Designing a Minibinder Against Geodia barretti Glutathione Peroxidase

A phenylalanine on a target helix stands at the center of this site, with acidic residues along the same helix and a second phenylalanine on a neighboring strand. The target is glutathione peroxidase from the sponge Geodia barretti, and the binder is a helical protein of 89 residues. All structures and binding outcomes here are computed; nothing has been measured.

Target sequence: MRNEVSLQKYRGQVTLVVNVASQCGYTDLNYRELVELQDEFSREGFTVLAFPCNQFGEQEPGSMAEITEFTRSYGINFPLFSKVDVSGRDASAVYSFLHESTRTLPQWNFGKYLVGQKWGREAILFGEGRFFRHSPGRQILAGQTTHGTITRQPL
Starting binder sequence: SEEEREEIRERLLEFLDDVNEELDELEAEAEEEEDEGRKAQDLLAIRVKRHIVRFLRRNSSDPAVLKQAAKVFDAGEIGIGALFKILIQ

The predicted pose of the binder on its target:
Amino acid sequence: MRNEVSLQKYRGQVTLVVNVASQCGYTDLNYRELVELQDEFSREGFTVLAFPCNQFGEQEPGSMAEITEFTRSYGINFPLFSKVDVSGRDASAVYSFLHESTRTLPQWNFGKYLVGQKWGREAILFGEGRFFRHSPGRQILAGQTTHGTITRQPL
Amino acid sequence: SEEEREEIRERLLEFLDDVNEELDELEAEAEEEEDEGRKAQDLLAIRVKRHIVRFLRRNSSDPAVLKQAAKVFDAGEIGIGALFKILIQ
Repeated sequence: MRNEVSLQKYRGQVTLVVNVASQCGYTDLNYRELVELQDEFSREGFTVLAFPCNQFGEQEPGSMAEITEFTRSYGINFPLFSKVDVSGRDASAVYSFLHESTRTLPQWNFGKYLVGQKWGREAILFGEGRFFRHSPGRQILAGQTTHGTITRQPL
Repeated sequence: SEEEREEIRERLLEFLDDVNEELDELEAEAEEEEDEGRKAQDLLAIRVKRHIVRFLRRNSSDPAVLKQAAKVFDAGEIGIGALFKILIQ
């Protein structure tokens, strides 16, 4: 079973990277908004990239099967990746990259990074909505269907 | 109270108008960008942010939105950066 997806497939797109949780008081509002954004902009080179994370208030404790079942009620139309850590020794490569690029970390559930890339250059919004550009040629991997360690793949 | 909630809602709507004005300035700057790929990304990012503004305006009577807006306003947050914070907590 394939458990990793190269984020290089989103090269040239504007992406909204979001750490999500099923048991947060703002879950409903955020998922409704994320689905709308994906519906409106996906054909214009935009994609929401959602990463379940249990590090804020332990509000995403479920297995990936439970998380997937919960999100089905919202009609999730964007990639939902394996549960990750956003900070600490075991932070995913995605969030390590975002931290290196912006010097910020998500401060709670539903932290958002708006990230762009064109022709080997990227724009990454700093945490909390700032826009930032990624260095050319860098590849970031994320697990898509399993809870666990995300393995970085070289360019 | 209802009066406090309505005052927060009025501040939220004014804040959203201010964000749209900031987005107008960013859009004008993006239109001057010579790199067509970078211009396209910047303009798309602006359209995404405008959609978030419309979403918050449409939901401006939602208690969760007003509670978070109040926290953001009490912290002195303004502008586009604050837009995303209303949705975070």

The central phenylalanine is the target's Phe41, its strand neighbor is Phe46, and the nearby acids include Glu33, Glu36, Glu40 and Glu44. The binder's second helix lies across them. Each mutant is compared with the template, the best design so far, which at first is the starting design.

1. Tell me if Gln41Leu together with Asn59Tyr compromises predicted binding. Both positions are on binder helix 2. Gln41 packs on the target's Val14, Gly116 and Gln117 and hydrogen-bonds to the backbone of Gln117; Asn59 only grazes Arg32. No, binding is predicted to stay intact, and the template is unchanged. Leu41 gives up the hydrogen bond but packs on Gln13 and Val14, while Tyr59 packs on Leu29. The added nonpolar contact may offset the lost polar one, though the pair cannot be separated.

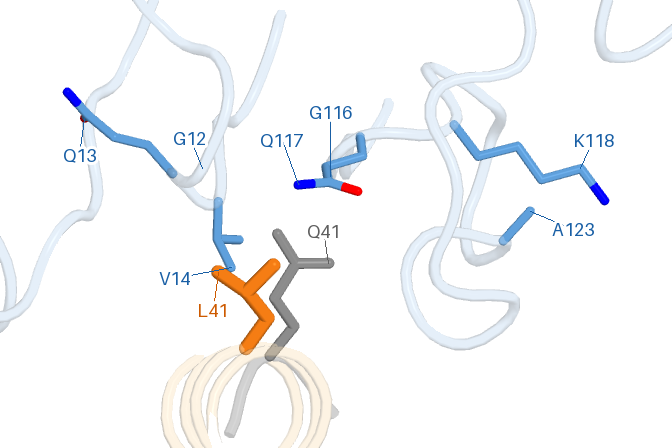
Gln41Leu, with the old side chain in gray, the new one in orange and target residues in blue, including Val14, Gly116 and Gln117. Here and below, any dashes link polar atoms that lie close in one sampled model; a bond that most other predictions lack is treated as absent in the text.

2. If Phe84Lys were adopted, would it be worth keeping for predicted binding? Phe84, on helix 4, packs on the target's Lys112 and Leu125. Not especially; predicted binding barely changes, and the template stays. Lys84 finds no steady partner, the pose shifts, and Ala64 and Gln89 both lose their packing on Tyr26. These losses would suggest a cost, so the contacts do not explain the result.

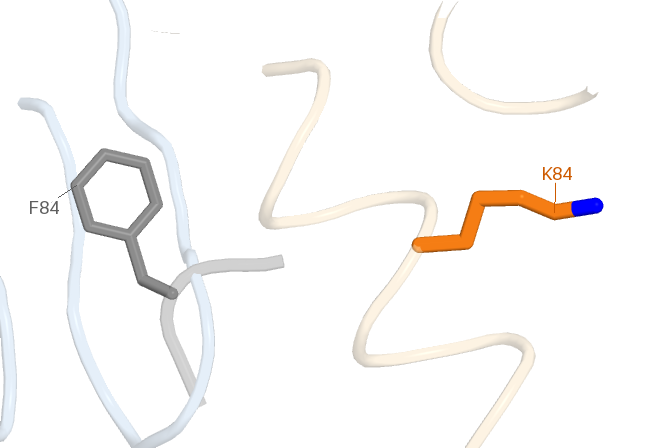
Phe84Lys, with the old binder laid onto the new pose and no target residue close enough to be drawn.

3. Does Phe55Met reduce predicted binding to the target? Phe55, on helix 2, packs on the target's Leu29, Glu33 and Glu36. No, binding is predicted to hold, and the template stays. Met55 packs on Glu33, Glu36 and Leu37 in a somewhat shifted pose. Methionine is also long and nonpolar, which probably lets it replace much of the ring's packing.

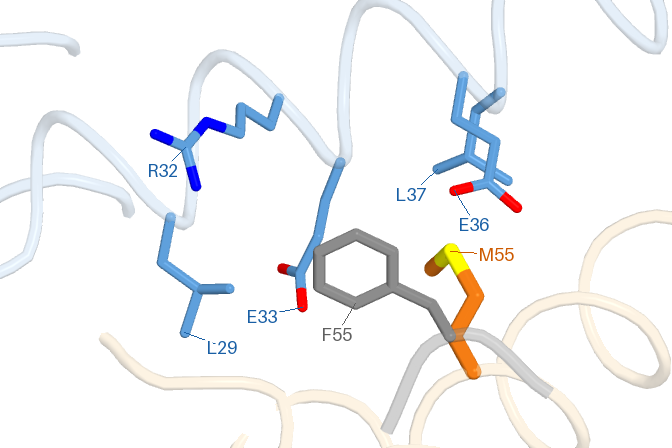
Phe55Met beside the target's Leu29, Arg32, Glu33, Glu36 and Leu37.

4. Report the expected binding outcome of Ile88Thr relative to the template. Ile88 sits in the loop near the binder's end and packs on the target's Phe110. It is likely improved, and this mutant becomes the new template. Thr88 packs on Trp108 and Phe110 and hydrogen-bonds to the backbone of Phe110. The likely gain is its hydroxyl, which isoleucine lacks, although the pose also shifts and His51, Phe84 and Gln89 pick up contacts of their own.

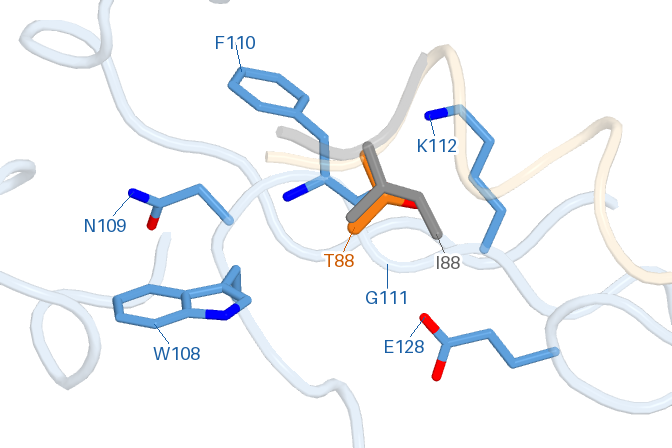
Ile88Thr beside the target's Trp108, Asn109, Phe110, Gly111, Lys112 and Glu128.

5. Tell me if Gly81Glu compromises predicted binding. Gly81, on helix 4, comes only loosely near the target's Gly129. It doesn't; binding is predicted to remain intact, and the template stays. Glu81 lies just as loosely near Glu128. Two negative charges would repel at close range, but the contact is probably too slight to matter.

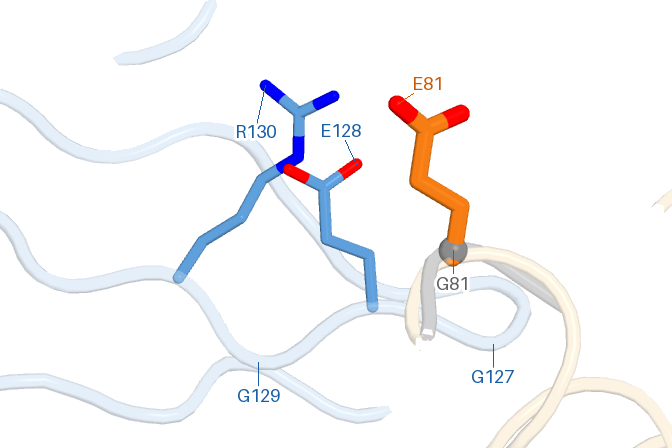
Gly81Glu beside the target's Gly127, Glu128, Gly129 and Arg130.

6. If Arg38Leu and His51Ser were adopted together, would they be worth keeping for predicted binding? Both sit on helix 2. Arg38 lies near the target's Lys118, a like charge; His51 hydrogen-bonds to Glu36 and Glu40 and packs on Glu36, Leu37 and Phe41. Not especially; predicted binding barely changes, and the template stays. Leu38 settles on nothing, while Ser51 keeps the hydrogen bond to Glu40 and the packing on Phe41. Keeping a polar group at 51 may limit the damage, but the swaps are not tested apart here.

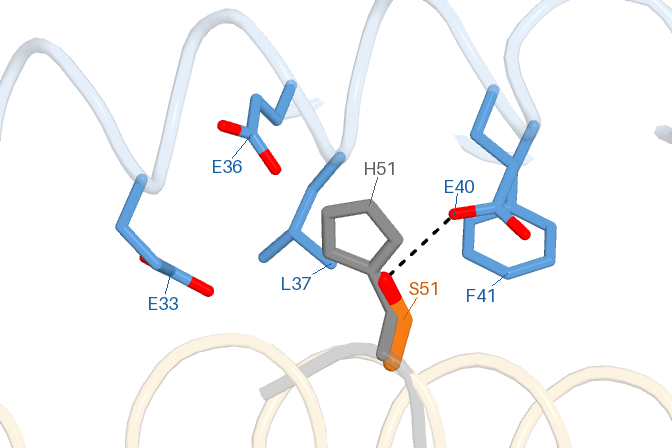
His51Ser beside the target's Glu33, Glu36, Leu37, Glu40 and Phe41.

7. Does the pair Glu29Asp and Val48Asp reduce predicted binding to the target? Glu29, on helix 1, has no steady target contact; Val48, on helix 2, packs on the target's Phe41 and Phe46. Yes, it is predicted to reduce it greatly, and the template stays. The model no longer places the binder reliably, so there are no new contacts to read. A negative charge set against two phenylalanines is a plausible cause, though the pair was changed together.

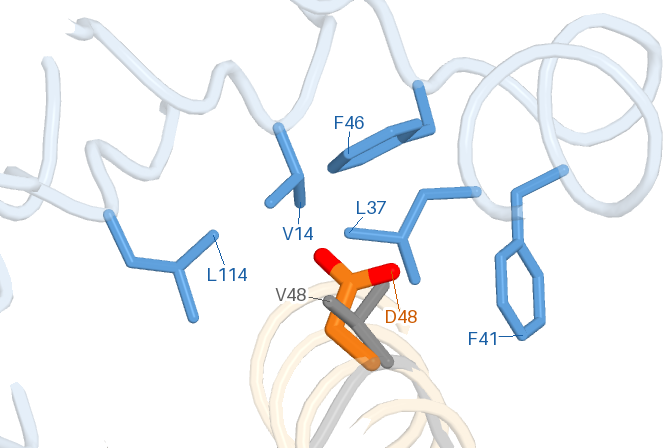
Val48Asp, laid onto the earlier design's pose, beside the target's Val14, Leu37, Phe41, Phe46 and Leu114.

8. Report the expected binding outcome of Lys49Ala with Thr88Val relative to the template. Lys49, on helix 2, packs on the target's Leu114; Thr88 packs on Trp108 and Phe110 and hydrogen-bonds to the backbone of Phe110. It is likely impaired, and the template stays. Ala49 reaches nothing steadily, and Val88 merely skims residues 108 to 112. Valine has no hydroxyl to restore the hydrogen bond and alanine is short, so either swap may contribute.

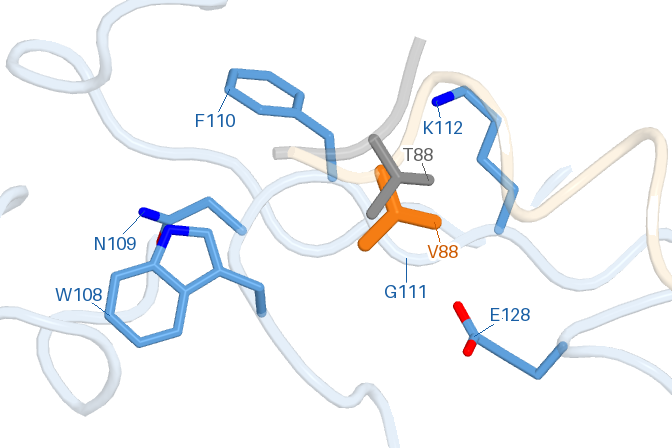
Thr88Val beside the target's Trp108, Asn109, Phe110, Gly111, Lys112 and Glu128.

9. Tell me if His51Met with Lys71Ser compromises predicted binding. His51 hydrogen-bonds to the target's Glu36 and Glu40 and packs on Glu36, Leu37 and Phe41; Lys71, on helix 3, has no steady target contact. Yes, binding is predicted to be badly compromised, and the template stays. No dependable placement remains to show new contacts. Methionine is a poor polar partner for two acids, which may be the reason, but the double swap leaves this unproven.

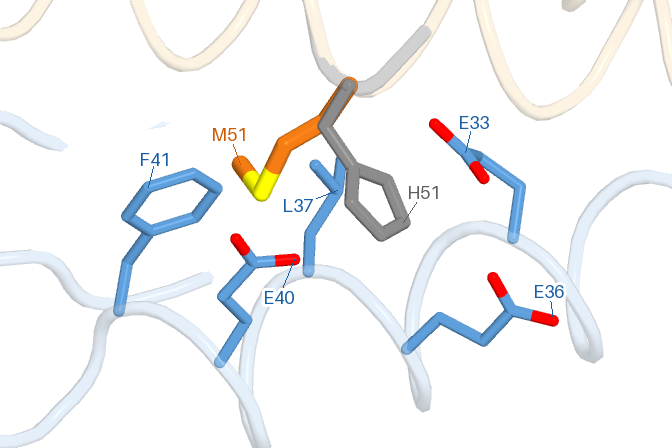
His51Met, laid onto the earlier design's pose, beside the target's Glu33, Glu36, Leu37, Glu40 and Phe41.

10. If Arg38Lys were adopted, would it be worth keeping for predicted binding? Arg38 again lies close to the target's Lys118. Not especially; predicted binding barely changes, and the template stays. Lys38 approaches Lys118 only loosely, and Ala45 loses its packing on Phe126. The swap trades one positive charge for another, so a small effect is unsurprising.

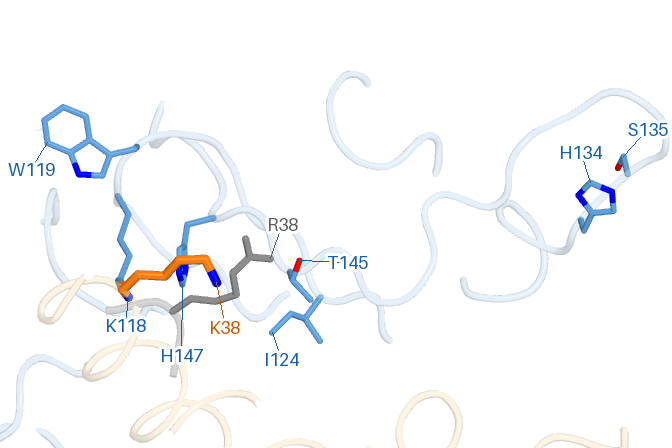
Arg38Lys beside the target's Lys118, Trp119, Ile124, His134, Ser135, Thr145 and His147.

11. Does Phe55Leu reduce predicted binding to the target? In the template, Phe55 packs on the target's Leu29, Glu33 and Glu36. Yes, it is predicted to reduce it, and the template stays. Leu55 packs on Glu33 alone, and Val65, Gln68 and Gln89 each lose a contact too. Leucine is shorter than phenylalanine, and also than the methionine tolerated here in the starting design, so lost reach is a likely reason.

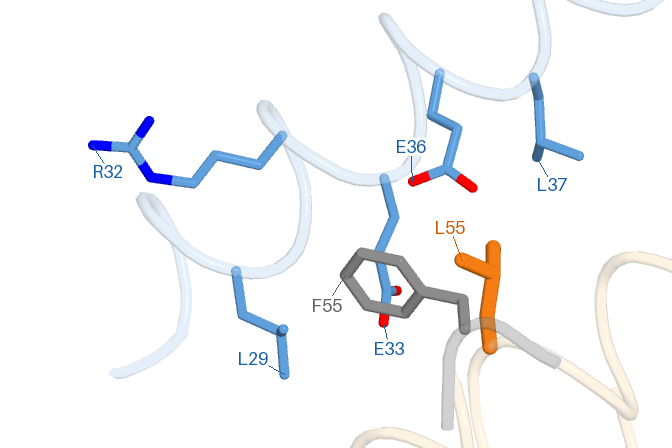
Phe55Leu beside the target's Leu29, Arg32, Glu33, Glu36 and Leu37.

12. Report the expected binding outcome of Arg38Tyr with Arg54Lys relative to the template. Arg38 lies near the target's Lys118, and Arg54, also on helix 2, forms a salt bridge with Glu40. It is likely comparable, and the template stays. Tyr38 packs on Lys118 and Arg121 and hydrogen-bonds to Arg121, while Lys54 holds no steady contact. The tyrosine's new contacts may balance the lost salt bridge, but this is only an inference from the pair.

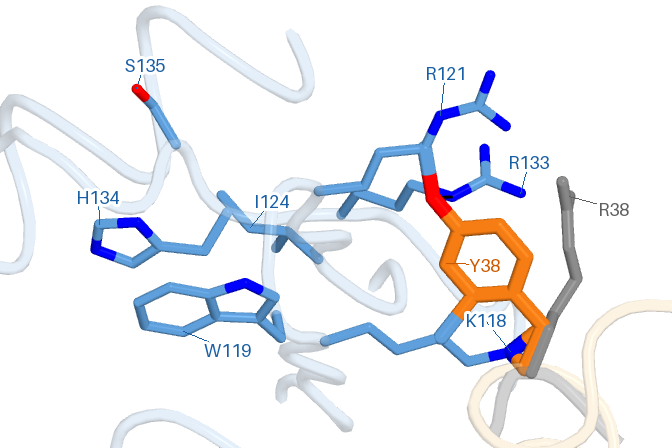
Arg38Tyr beside the target's Lys118, Trp119, Arg121, Ile124, Arg133, His134 and Ser135.

13. Tell me if Gln41Arg with Thr88Ile compromises predicted binding. Gln41 packs on the target's Val14, Gly116 and Gln117 and hydrogen-bonds to the backbone of Gln117 and Lys118; Thr88 packs on Trp108 and Phe110 and hydrogen-bonds to the backbone of Phe110. Yes, binding is predicted to be compromised, and the template stays. Arg41 packs on Val14 and hydrogen-bonds to the backbone of Gly116, while Ile88 packs only on Gly111. Restoring isoleucine undoes a swap that helped by itself, so it probably accounts for some of the loss; arginine's share is unknown.

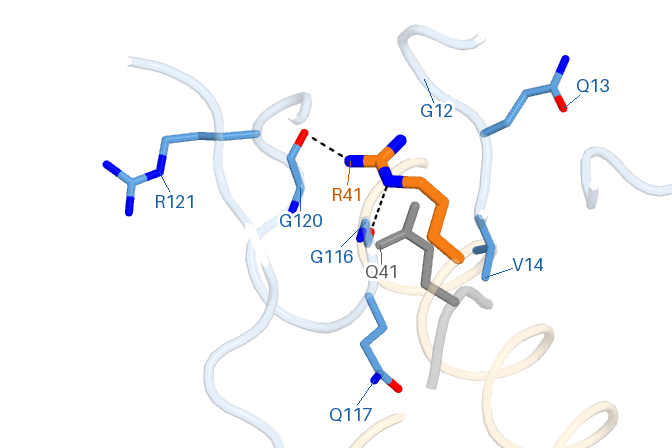
Gln41Arg beside the target's Gly12, Gln13, Val14, Gly116, Gln117, Gly120 and Arg121.

14. If Val48Trp were adopted, would it be worth keeping for predicted binding? Val48 packs on the target's Phe41 and Phe46. No, predicted binding declines severely with it, and the template stays. The model finds no reliable placement. Tryptophan is nonpolar but far larger than valine, so crowding is the likely problem.

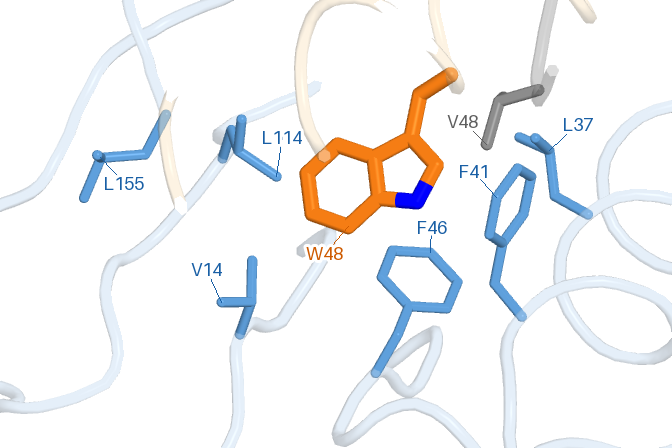
Val48Trp beside the target's Val14, Leu37, Phe41, Phe46, Leu114 and Leu155.

15. Does the pair Glu36Arg and Gln41Met reduce predicted binding to the target? The binder's own Glu36, on helix 2, has no steady target contact; Gln41 packs on the target's Val14, Gly116 and Gln117 and hydrogen-bonds to the backbone of Gln117 and Lys118. No, binding is predicted to hold, and the template stays. Arg36 remains without a partner, while Met41 packs on Gly12, Gln13, Val14, Gly116 and Gln117. That broader packing may make up for the missing hydrogen bonds.

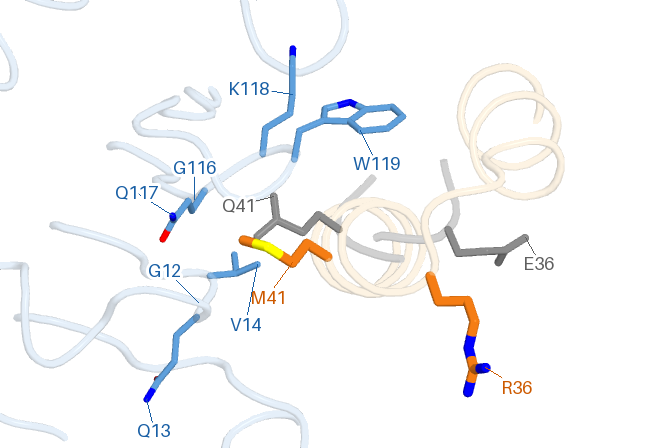
Gln41Met and Glu36Arg, with the target's Gly12, Gln13, Val14, Gly116, Gln117, Lys118 and Trp119.

16. Report the expected binding outcome of Glu29Arg with Val48Asn relative to the template. Glu29 has no steady target contact, and Val48 packs on the target's Phe41 and Phe46. It is likely impaired, and heavily; the template stays. Once more the binder has no trustworthy placement. Asparagine is polar where the target offers two aromatic rings, a plausible cause, though Glu29Arg is not ruled out.

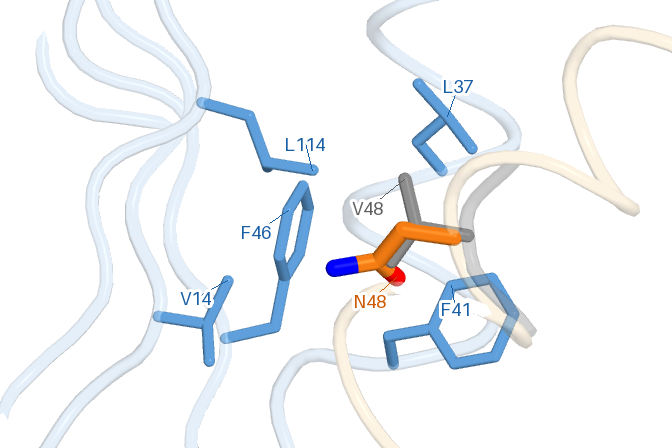
Val48Asn, laid onto the earlier design's pose, beside the target's Val14, Leu37, Phe41, Phe46 and Leu114.

17. Tell me if Glu33Trp with Ala64Phe compromises predicted binding. The binder's Glu33, in a loop, has no steady target contact; Ala64, on helix 3, packs on the target's Tyr26. No, binding is predicted to be intact, and the template stays. Trp33 still finds no partner. Phe64 packs on Gly25 and Tyr26, and its backbone hydrogen-bonds to Tyr26. Contacts lost by Leu87 and Gln89 in the end loop may cancel that gain.

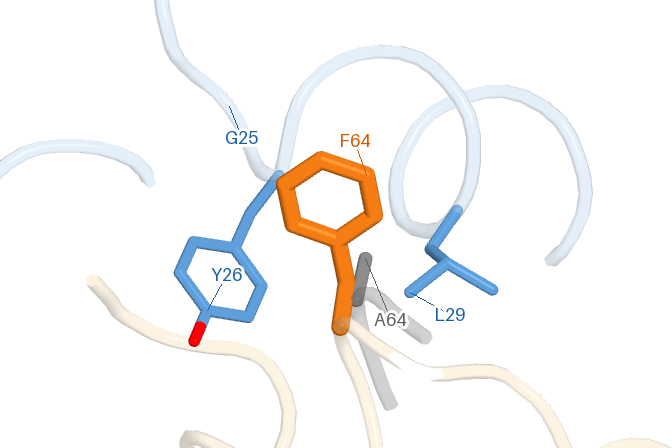
Ala64Phe beside the target's Gly25, Tyr26 and Leu29.

18. If Arg38Leu and Ile52Met were adopted together, would they be worth keeping for predicted binding? Arg38 lies near the target's Lys118, and Ile52, also on helix 2, packs on Leu37. Yes, predicted binding improves with them, and this mutant becomes the template. Leu38 packs on Lys118 and Ile124, while Met52 packs on Leu16 and Leu37. Removing a like charge and extending the nonpolar contact both look favorable, but neither swap can claim the gain alone.

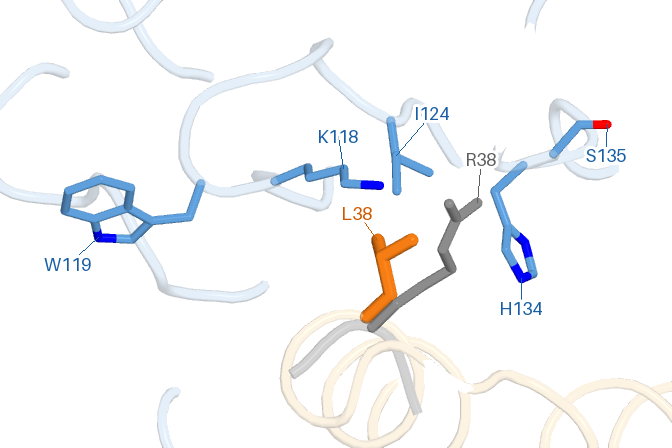
Arg38Leu beside the target's Lys118, Trp119, Ile124, His134 and Ser135.

This last template is the best design overall. It carries Ile88Thr, Arg38Leu and Ile52Met, and its predicted binding is far better than that of the starting design.

Final binder sequence: SEEEREEIRERLLEFLDDVNEELDELEAEAEEEEDEGLKAQDLLAIRVKRHMVRFLRRNSSDPAVLKQAAKVFDAGEIGIGALFKILTQ

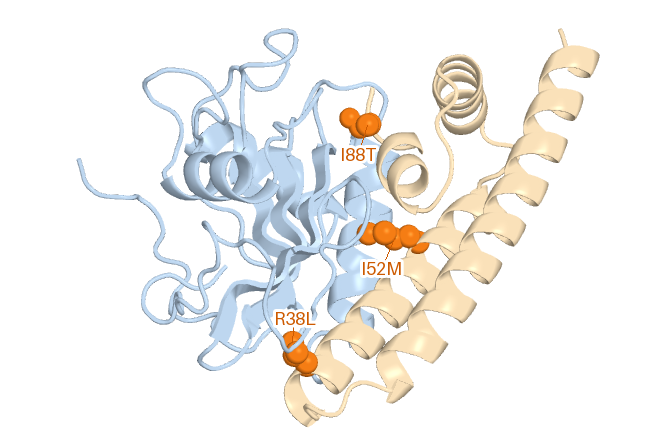
The whole final complex, with the target in pale blue, the binder in pale orange and the side chains that differ from the start as orange spheres.

What does this target want from a binder? The predictions favor a helix laid across Phe41, with a compact nonpolar residue at its center. Val48 fills that role; tryptophan fails there alone, and aspartate and asparagine fail in pairs. Around it, the acids call for polar or positive partners: Arg47, Arg54 and Arg58 form salt bridges with Glu44, Glu40 and Glu36, and His51 hydrogen-bonds to Glu36 and Glu40. Serine at 51 is tolerated in one pair, whereas methionine appears in a pair that fails badly.

Position 55 favors a long nonpolar side chain: phenylalanine, or methionine in the starting design, but not leucine. Met52 adds nonpolar packing on Leu16 and Leu37. At 38, leucine belongs to a winning pair and to a neutral one, so its benefit may depend on what surrounds it. Position 41 accepts glutamine and, in pairs, leucine or methionine; arginine there remains doubtful.

At 88, threonine is favored over isoleucine, and valine appears only in a losing pair. Its hydrogen bond is a tentative explanation, since Thr88 is not among the steady contacts of the final model. Positions 81 and 84 seem forgiving in the backgrounds tested. Above all, the predictions advise against charge, polarity or excess bulk facing Phe41 and Phe46, and against giving up the polar partner for Glu36 and Glu40.